# A nanobody against the strands and tail of a beta-hydroxyacyl-ACP dehydratase

A methionine stands out in the proline-rich tail of this target, a beta-hydroxyacyl-ACP dehydratase from a marine metagenome. Beside it, beta strands and a short turn offer a binder a mixture of hydrophobic and positively charged side chains. All structures and binding outcomes described here are computed predictions, and none comes from an experiment.

Target sequence: MKDRSLNIDEIMEYLEITPPFLMIDYVERLIPGKSCYAIKRLKKDDWFFKCHLEREKLMPGALQIEAMLQTLVLAIYTIQGHEGKLSYVTDISTKLLSSISPDSQLDIYADLLSYKRGVAKGVVKTMVGNVKVCQGEFTLISPHDMPLPKTS

Starting nanobody: QVQLVESGGGLVQAGGSLRLSCAASGRTSGINIVGWFRQAPGKERESVAAIIWGLGITHYADSVKGRFTISRDNSKNTVYLQMNSLKPEDTAVYYCAAVVQGPGGGVEVDDYWGQGTQVTVSS

Predicted structure:
Amino acid sequence: MKDRSLNIDEIMEYLEITPPFLMIDYVERLIPGKSCYAIKRLKKDDWFFKCHLEREKLMPGALQIEAMLQTLVLAIYTIQGHEGKLSYVTDISTKLLSSISPDSQLDIYADLLSYKRGVAKGVVKTMVGNVKVCQGEFTLISPHDMPLPKTS
Amino acid sequence: QVQLVESGGGLVQAGGSLRLSCAASGRTSGINIVGWFRQAPGKERESVAAIIWGLGITHYADSVKGRFTISRDNSKNTVYLQMNSLKPEDTAVYYCAAVVQGPGGGVEVDDYWGQGTQVTVSS
Repeated sequence: MKDRSLNIDEIMEYLEITPPFLMIDYVERLIPGKSCYAIKRLKKDDWFFKCHLEREKLMPGALQIEAMLQTLVLAIYTIQGHEGKLSYVTDISTKLLSSISPDSQLDIYADLLSYKRGVAKGVVKTMVGNVKVCQGEFTLISPHDMPLPKTS
Repeated sequence: QVQLVESGGGLVQAGGSLRLSCAASGRTSGINIVGWFRQAPGKERESVAAIIWGLGITHYADSVKGRFTISRDNSKNTVYLQMNSLKPEDTAVYYCAAVVQGPGGGVEVDDYWGQGTQVTVSS
């Protein structure tokens, strides 16, 4: 498999997610079915700093989780044969380890650990500089990939 | 362990309806997804429909879209396949299957299958 990068238009096409809910800006390195490294650059005027606990000036934890999930989903949706198909998150387990302020760059690293019998499992971590600020474990279900019977 | 028992098969005239049931028992909290499959004589087994256990999101083969509906009764651990506008081409043994989270967690999943129920659509 060969590495890819994705611009924002390609990301939106794969994810079918657009601003303002889109939480990643571009993909630096993608290996379909294996891993995705994405980048989000936070700005002081991002919408969520204005309408979620405005006095705190911190990135909402739920959106940190969403950014991790969108990054993992790109490793799934870029698999050959997944075109026009969807996978649905069913389990999320995360740790929010450090607060994230405006003007931070998020480096988001997703690894797809397993994708079999319609069940995908992956882990994601987010770095700001050398600091891991959050991590997650995710399970997604792809109903179009439900297994055929074993006949052995 | 999960056990699956199908019911509701039978003989029906073209244009008719049948409802299949798949009753799940055992470690049902670990079920991720349930699907219906079918195998006609002389053909390979094929997927028909699937439902995500908790979310209720569904997927259908193109050949059955608009005619078949998969659903789940949360109170009874039962998945249904409502088959309307049946055609002779729908004649097959129908199986339900579940993909279940392995007991130790992690990345392992197992699949479990029912024994099947015959559906015969006469012209």

Numbering runs sequentially along each chain and follows no antibody scheme. In the starting model, the methionine, target M146, meets binder I33 of CDR1, F37 of the framework and V99 of CDR3. CDR2 covers target Y88, T90, I141, P143 and H144, while CDR3 runs past target K116, R117 and K121. Each mutant is built on the best design so far, called the template, and compared with it.

## The CDR2 patch and the flanks of CDR3

The first mutant carries G54S in CDR2 and is predicted to bind more tightly than the starting design. The glycine has no steady contact with the target, whereas the serine just grazes target T90. Elsewhere, binder F37 gains contact with target P149, and binder V99 loses target V119. So light a touch hardly explains the gain, and the serine may also help by restricting the loop's flexibility. G54S enters the template.

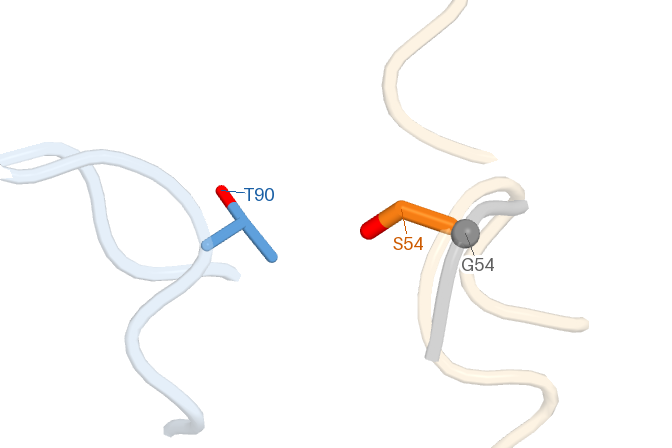
G54S beside target T90, with the old residue in gray, the new one in orange and the target in blue. Here and below, any dashes link polar atoms that lie close in one sampled model; some don't hold up in repeat predictions, and the text doesn't count them.

I52V, in the same loop, leaves the score essentially unchanged. The isoleucine lies against target Y88, I141 and P143. Valine, one carbon smaller, keeps I141 and P143 but no longer reaches Y88, while binder A50 settles against target P143. The contact with Y88 from this position therefore seems dispensable. The template keeps I52.

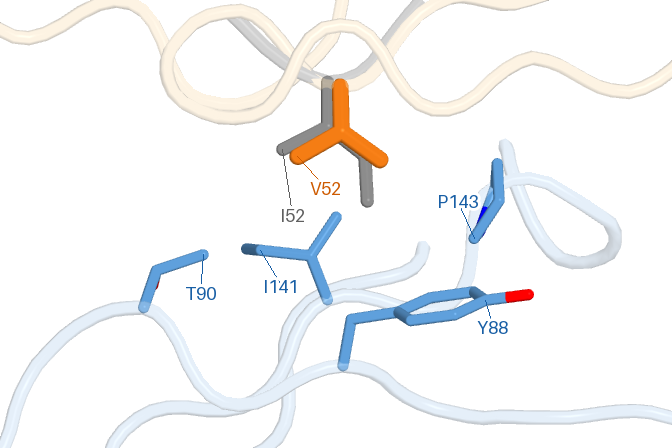
I52V with target Y88, T90, I141 and P143.

V99K, at the base of CDR3, is predicted to be severely damaging. In the template, the valine nestles against target R117, M146 and P147. With lysine, the complex cannot be modelled reliably, so there are no new contacts to read. A long, positive side chain plausibly suits neither the nonpolar tail residues nor the neighboring arginine. The mutation is dropped.

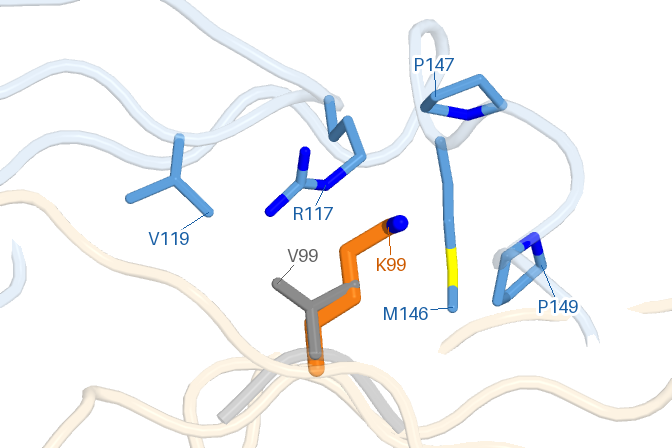
V99K with target R117, V119, M146 and P147.

The double mutant I52V/V107W is inferior by the score. Binder V52 again gives up target Y88. In CDR3, the tryptophan keeps the contacts that V107 makes with target L113 and K121 but loses S114, and binder I33 shifts from target P143 to G118. Since I52V alone is neutral on this template, the tryptophan is the likelier cause, perhaps because its large ring sits poorly on the strand. The template is unchanged.

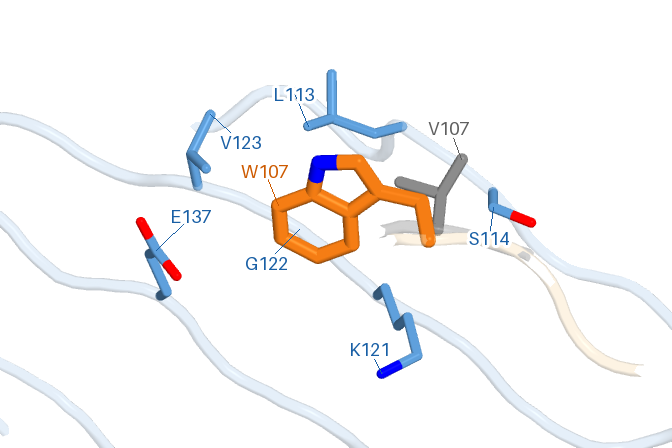
V107W with target L113, S114, K121 and E137.

With I52N/S54D, predicted binding is far weaker. The template's I52 covers target Y88, I141 and P143, and its S54 brushes T90, but the mutant has no dependable placement on the target. An amide on a hydrophobic patch and a carboxylate at its edge could each be costly to strip of water, and the two effects cannot be separated here. Neither mutation is kept.

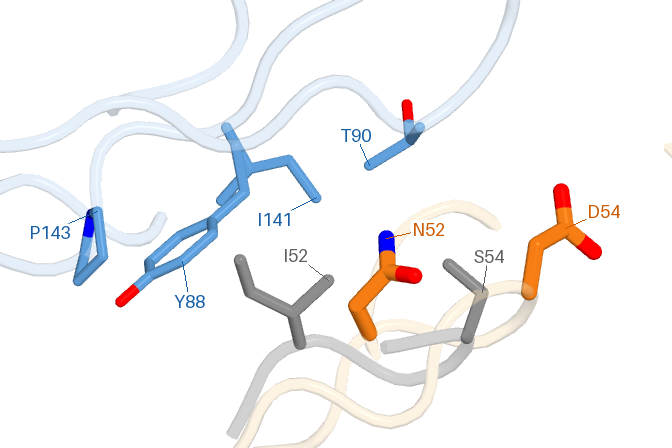
I52N/S54D with target Y88, T90, I141 and P143.

G35L/V99E pairs a CDR1 mutation with one in CDR3 and is far inferior by the score. Both original residues face target M146, binder G35 only marginally and V99 closely. The mutant's binding geometry is too uncertain to interpret. Leucine may crowd the methionine, or glutamate may bring charge into a nonpolar contact despite the nearby target R117. The template retains G35 and V99.

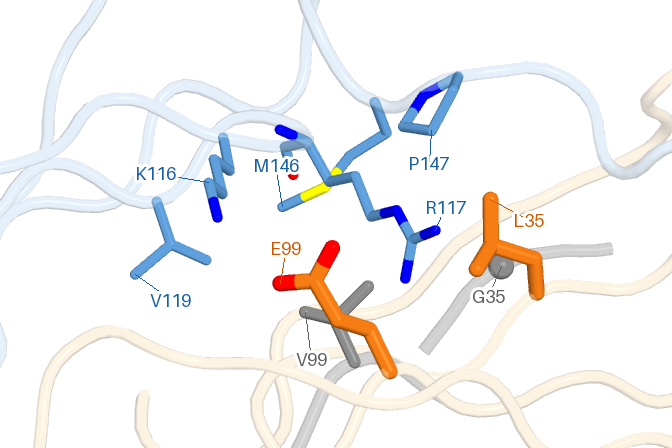
G35L/V99E with target K116, R117, M146 and P147.

## CDR1 and the strands around target K121

V34M/V107T is predicted to be advantageous. Binder position 34 only skims target M146, whether it holds valine or methionine. At binder position 107, threonine keeps target L113 and S114 but, in this model, loses the valine's contact with K121. Binder I33 also trades target P143 for G118.

Threonine is close to valine in shape and adds a hydroxyl, which may suit a partly polar surface. Still, the contacts offer no clear explanation, and neither mutation is tested alone. Both join G54S in the template.

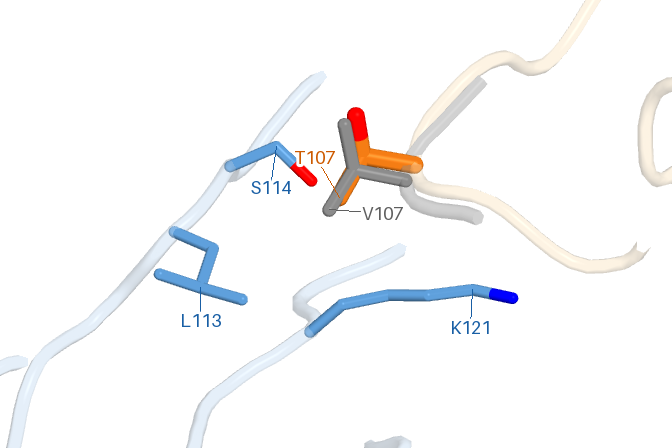
V107T with target L113, S114 and K121.

The next mutant, I33S/Q101R, is predicted to bind much more weakly. In the template, binder I33 rests on target G118, I141 and M146, and binder Q101 forms a hydrogen bond with target K121. No trustworthy arrangement emerges for the mutant. Serine would remove much of a central hydrophobic contact, and arginine would bring positive charge toward a lysine, so either could be responsible. Both are discarded.

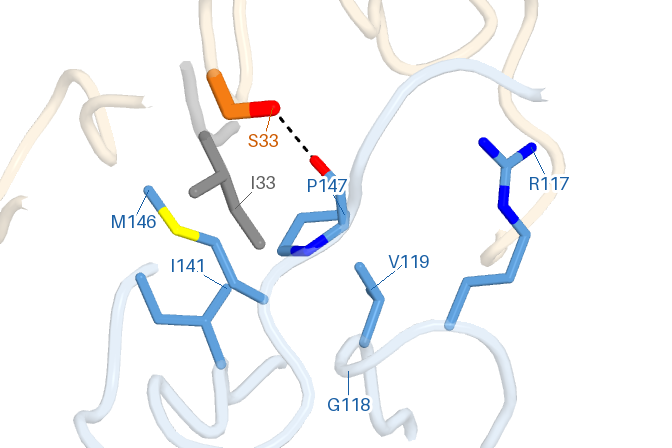
I33S with target G118, V119, I141 and M146.

N32P/G106F is predicted to be damaging. Binder N32 lies against target V119 and I141, and proline retains only I141. Binder G106 forms a hydrogen bond to target K121 through its backbone, which phenylalanine exchanges for packing against target L113, K121 and E137. Binder I33 moves back from target G118 to P143. The added aromatic surface apparently fails to offset the lost contacts, or possibly the constraints these residues impose on their loops. The template stays as it is.

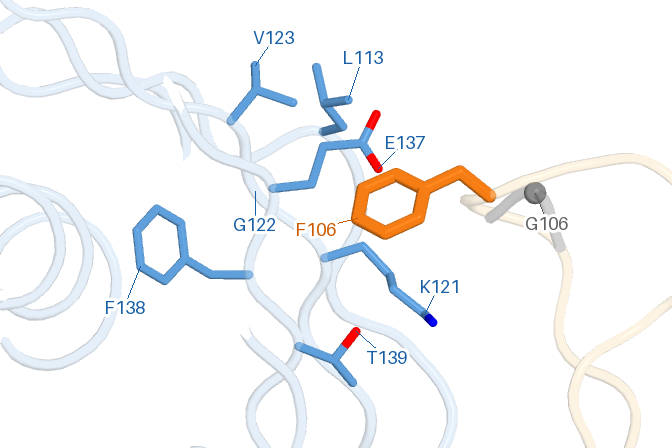
G106F with target L113, K121, V123 and E137.

For Q101E/G105D, both in CDR3, the prediction is weaker binding. Glutamate turns the glutamine's hydrogen bond with target K121 into a salt bridge, while binder position 105 remains at the fringe of that lysine. However, the backbone hydrogen bond from binder G106 to K121 disappears, as it does in the previous mutant. An exposed salt bridge often yields little net energy, and two nearby acids may disturb the loop. Neither mutation is carried forward.

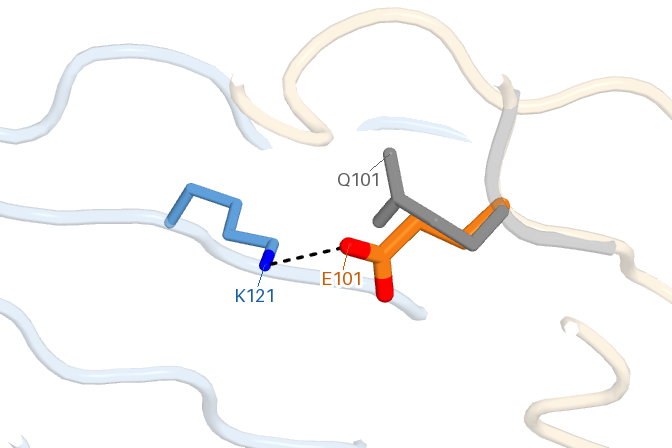
Q101E beside target K121.

## The target's R117 turn and the patch around P143

V99S on its own is far inferior to the template by the score. The valine's packing against target R117 and M146 gives way to a hydrogen bond from serine to the R117 backbone. Binder V109 also loses target K116, and binder I33 slides from target G118 to P143. This single mutation suggests that a hydrogen bond is a poor substitute for nonpolar packing here, a reading that also fits the mutants carrying lysine and glutamate. V99 stays.

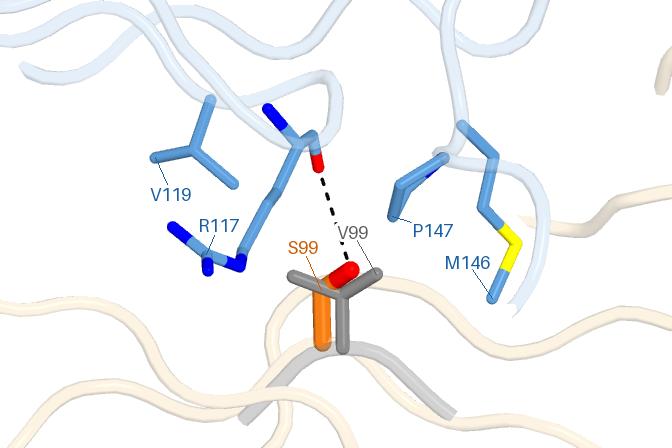
V99S with target R117, V119, M146 and P147.

H59Y/D111W is predicted to be highly damaging. In the template, H59 of CDR2 leans on target P143 and H144, while D111 of CDR3 lies along target R117 and forms a salt bridge with it. The mutant cannot be positioned with confidence. Tryptophan necessarily removes the charge pair, a plausible cost, but the larger ring at binder position 59 may contribute as well. The pair is set aside.

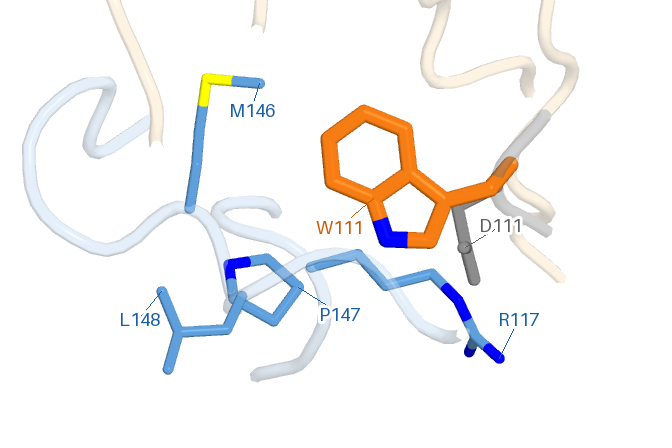
D111W with target R117, M146, P147 and L148.

I33L/I52V is superior by the score. Binder I33 contacts target I141 and M146 together with either G118 or P143, depending on the model, whereas leucine reaches all of them at once. Binder V52 again holds target I141 and P143 without Y88, and the binder's framework residue R45 gains contact with target T151.

Because I52V alone is neutral on an earlier template, a better fit from leucine's different branching is a reasonable inference. I33L is never tested alone, however, and the two may cooperate on their shared patch. Both enter the template.

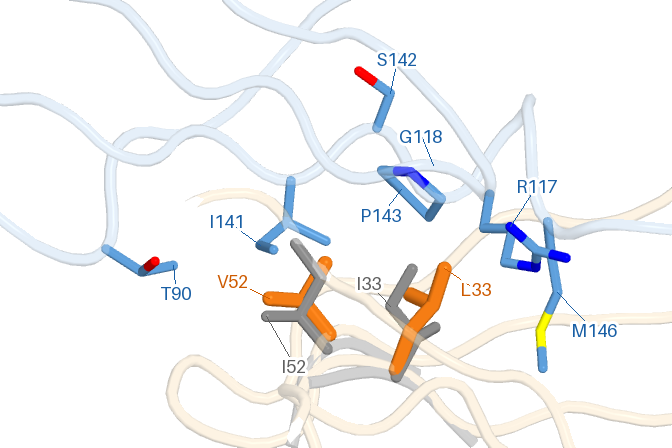
I33L/I52V with target G118, I141, P143 and M146.

With V52Y, the nanobody is predicted to bind far more weakly. Valine fits against target I141 and P143, but the tyrosine mutant yields no reliable complex. Since both isoleucine and valine are tolerated here, the likely difficulty is a ring too large for the available space. The template keeps V52.

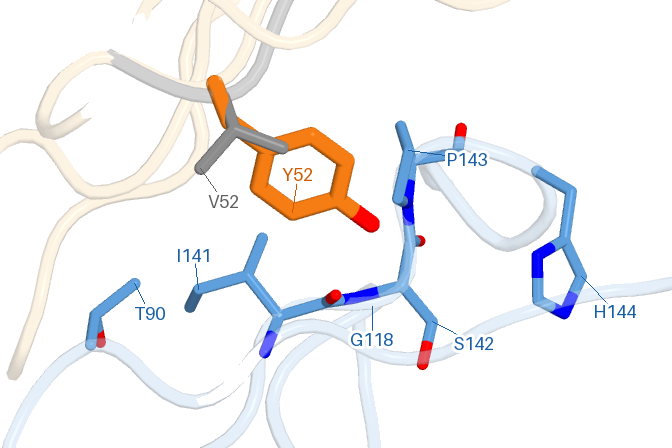
V52Y laid onto the earlier design's pose, with target T90, I141, S142 and P143.

T107V/V109L, in CDR3, is inferior by the score. In the current template, binder T107 touches target L113, S114 and also K121, and the return to valine loses L113. Leucine at binder position 109 meets the same target residues as valine does, namely K116, R117 and V119, while binder D111 loses contact with target P147. The result is consistent with a preference for threonine at 107, but the extra bulk at 109 could equally be responsible. Neither mutation is adopted.

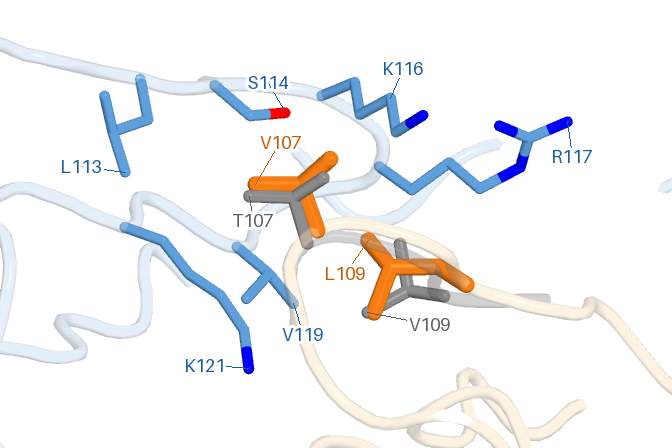
T107V/V109L with target L113, S114, K116, R117, V119 and K121.

## The interface as a whole

The best design carries I33L/V34M/I52V/G54S/V107T. It is far superior to the starting nanobody by the score, and its interface is predicted with confidence.

Final sequence: QVQLVESGGGLVQAGGSLRLSCAASGRTSGINLMGWFRQAPGKERESVAAIVWSLGITHYADSVKGRFTISRDNSKNTVYLQMNSLKPEDTAVYYCAAVVQGPGGGTEVDDYWGQGTQVTVSS

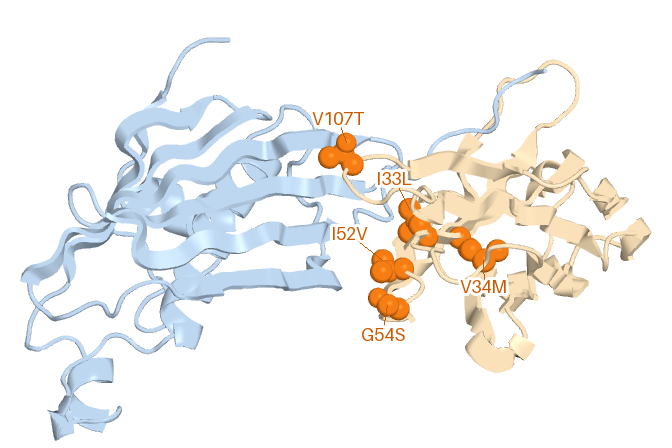
The final complex, with the target in pale blue, the binder in pale orange and the side chains that differ from the start as orange spheres.

The predictions favor a binder that covers target I141, P143 and M146 with compact aliphatic side chains: leucine at 33, valine or isoleucine at 52, and valine at 99. Binder L55, I57 and H59 border this patch, with a small serine favored over glycine at 54. The binder's framework residues F37, R45 and W113 follow the target's tail from M146 to T151, although no mutant tests them.

Along the basic side of the site, the favored binder pairs D111 with target R117 and offers target K121 neutral hydrogen bonds from Q101 and the G106 backbone. Small, branched side chains, T107 and V109, lie against the strands.

The clearest things to avoid are a polar or charged residue at binder position 99 and a large aromatic ring at 52. Paired mutations also argue, less directly, against polar residues at 33 and 52, bulky ones at 35, 106, 107 and 111, and added charge at 101. On this surface, the predictions reward small adjustments of shape that preserve the hydrophobic center and the polar contacts around it.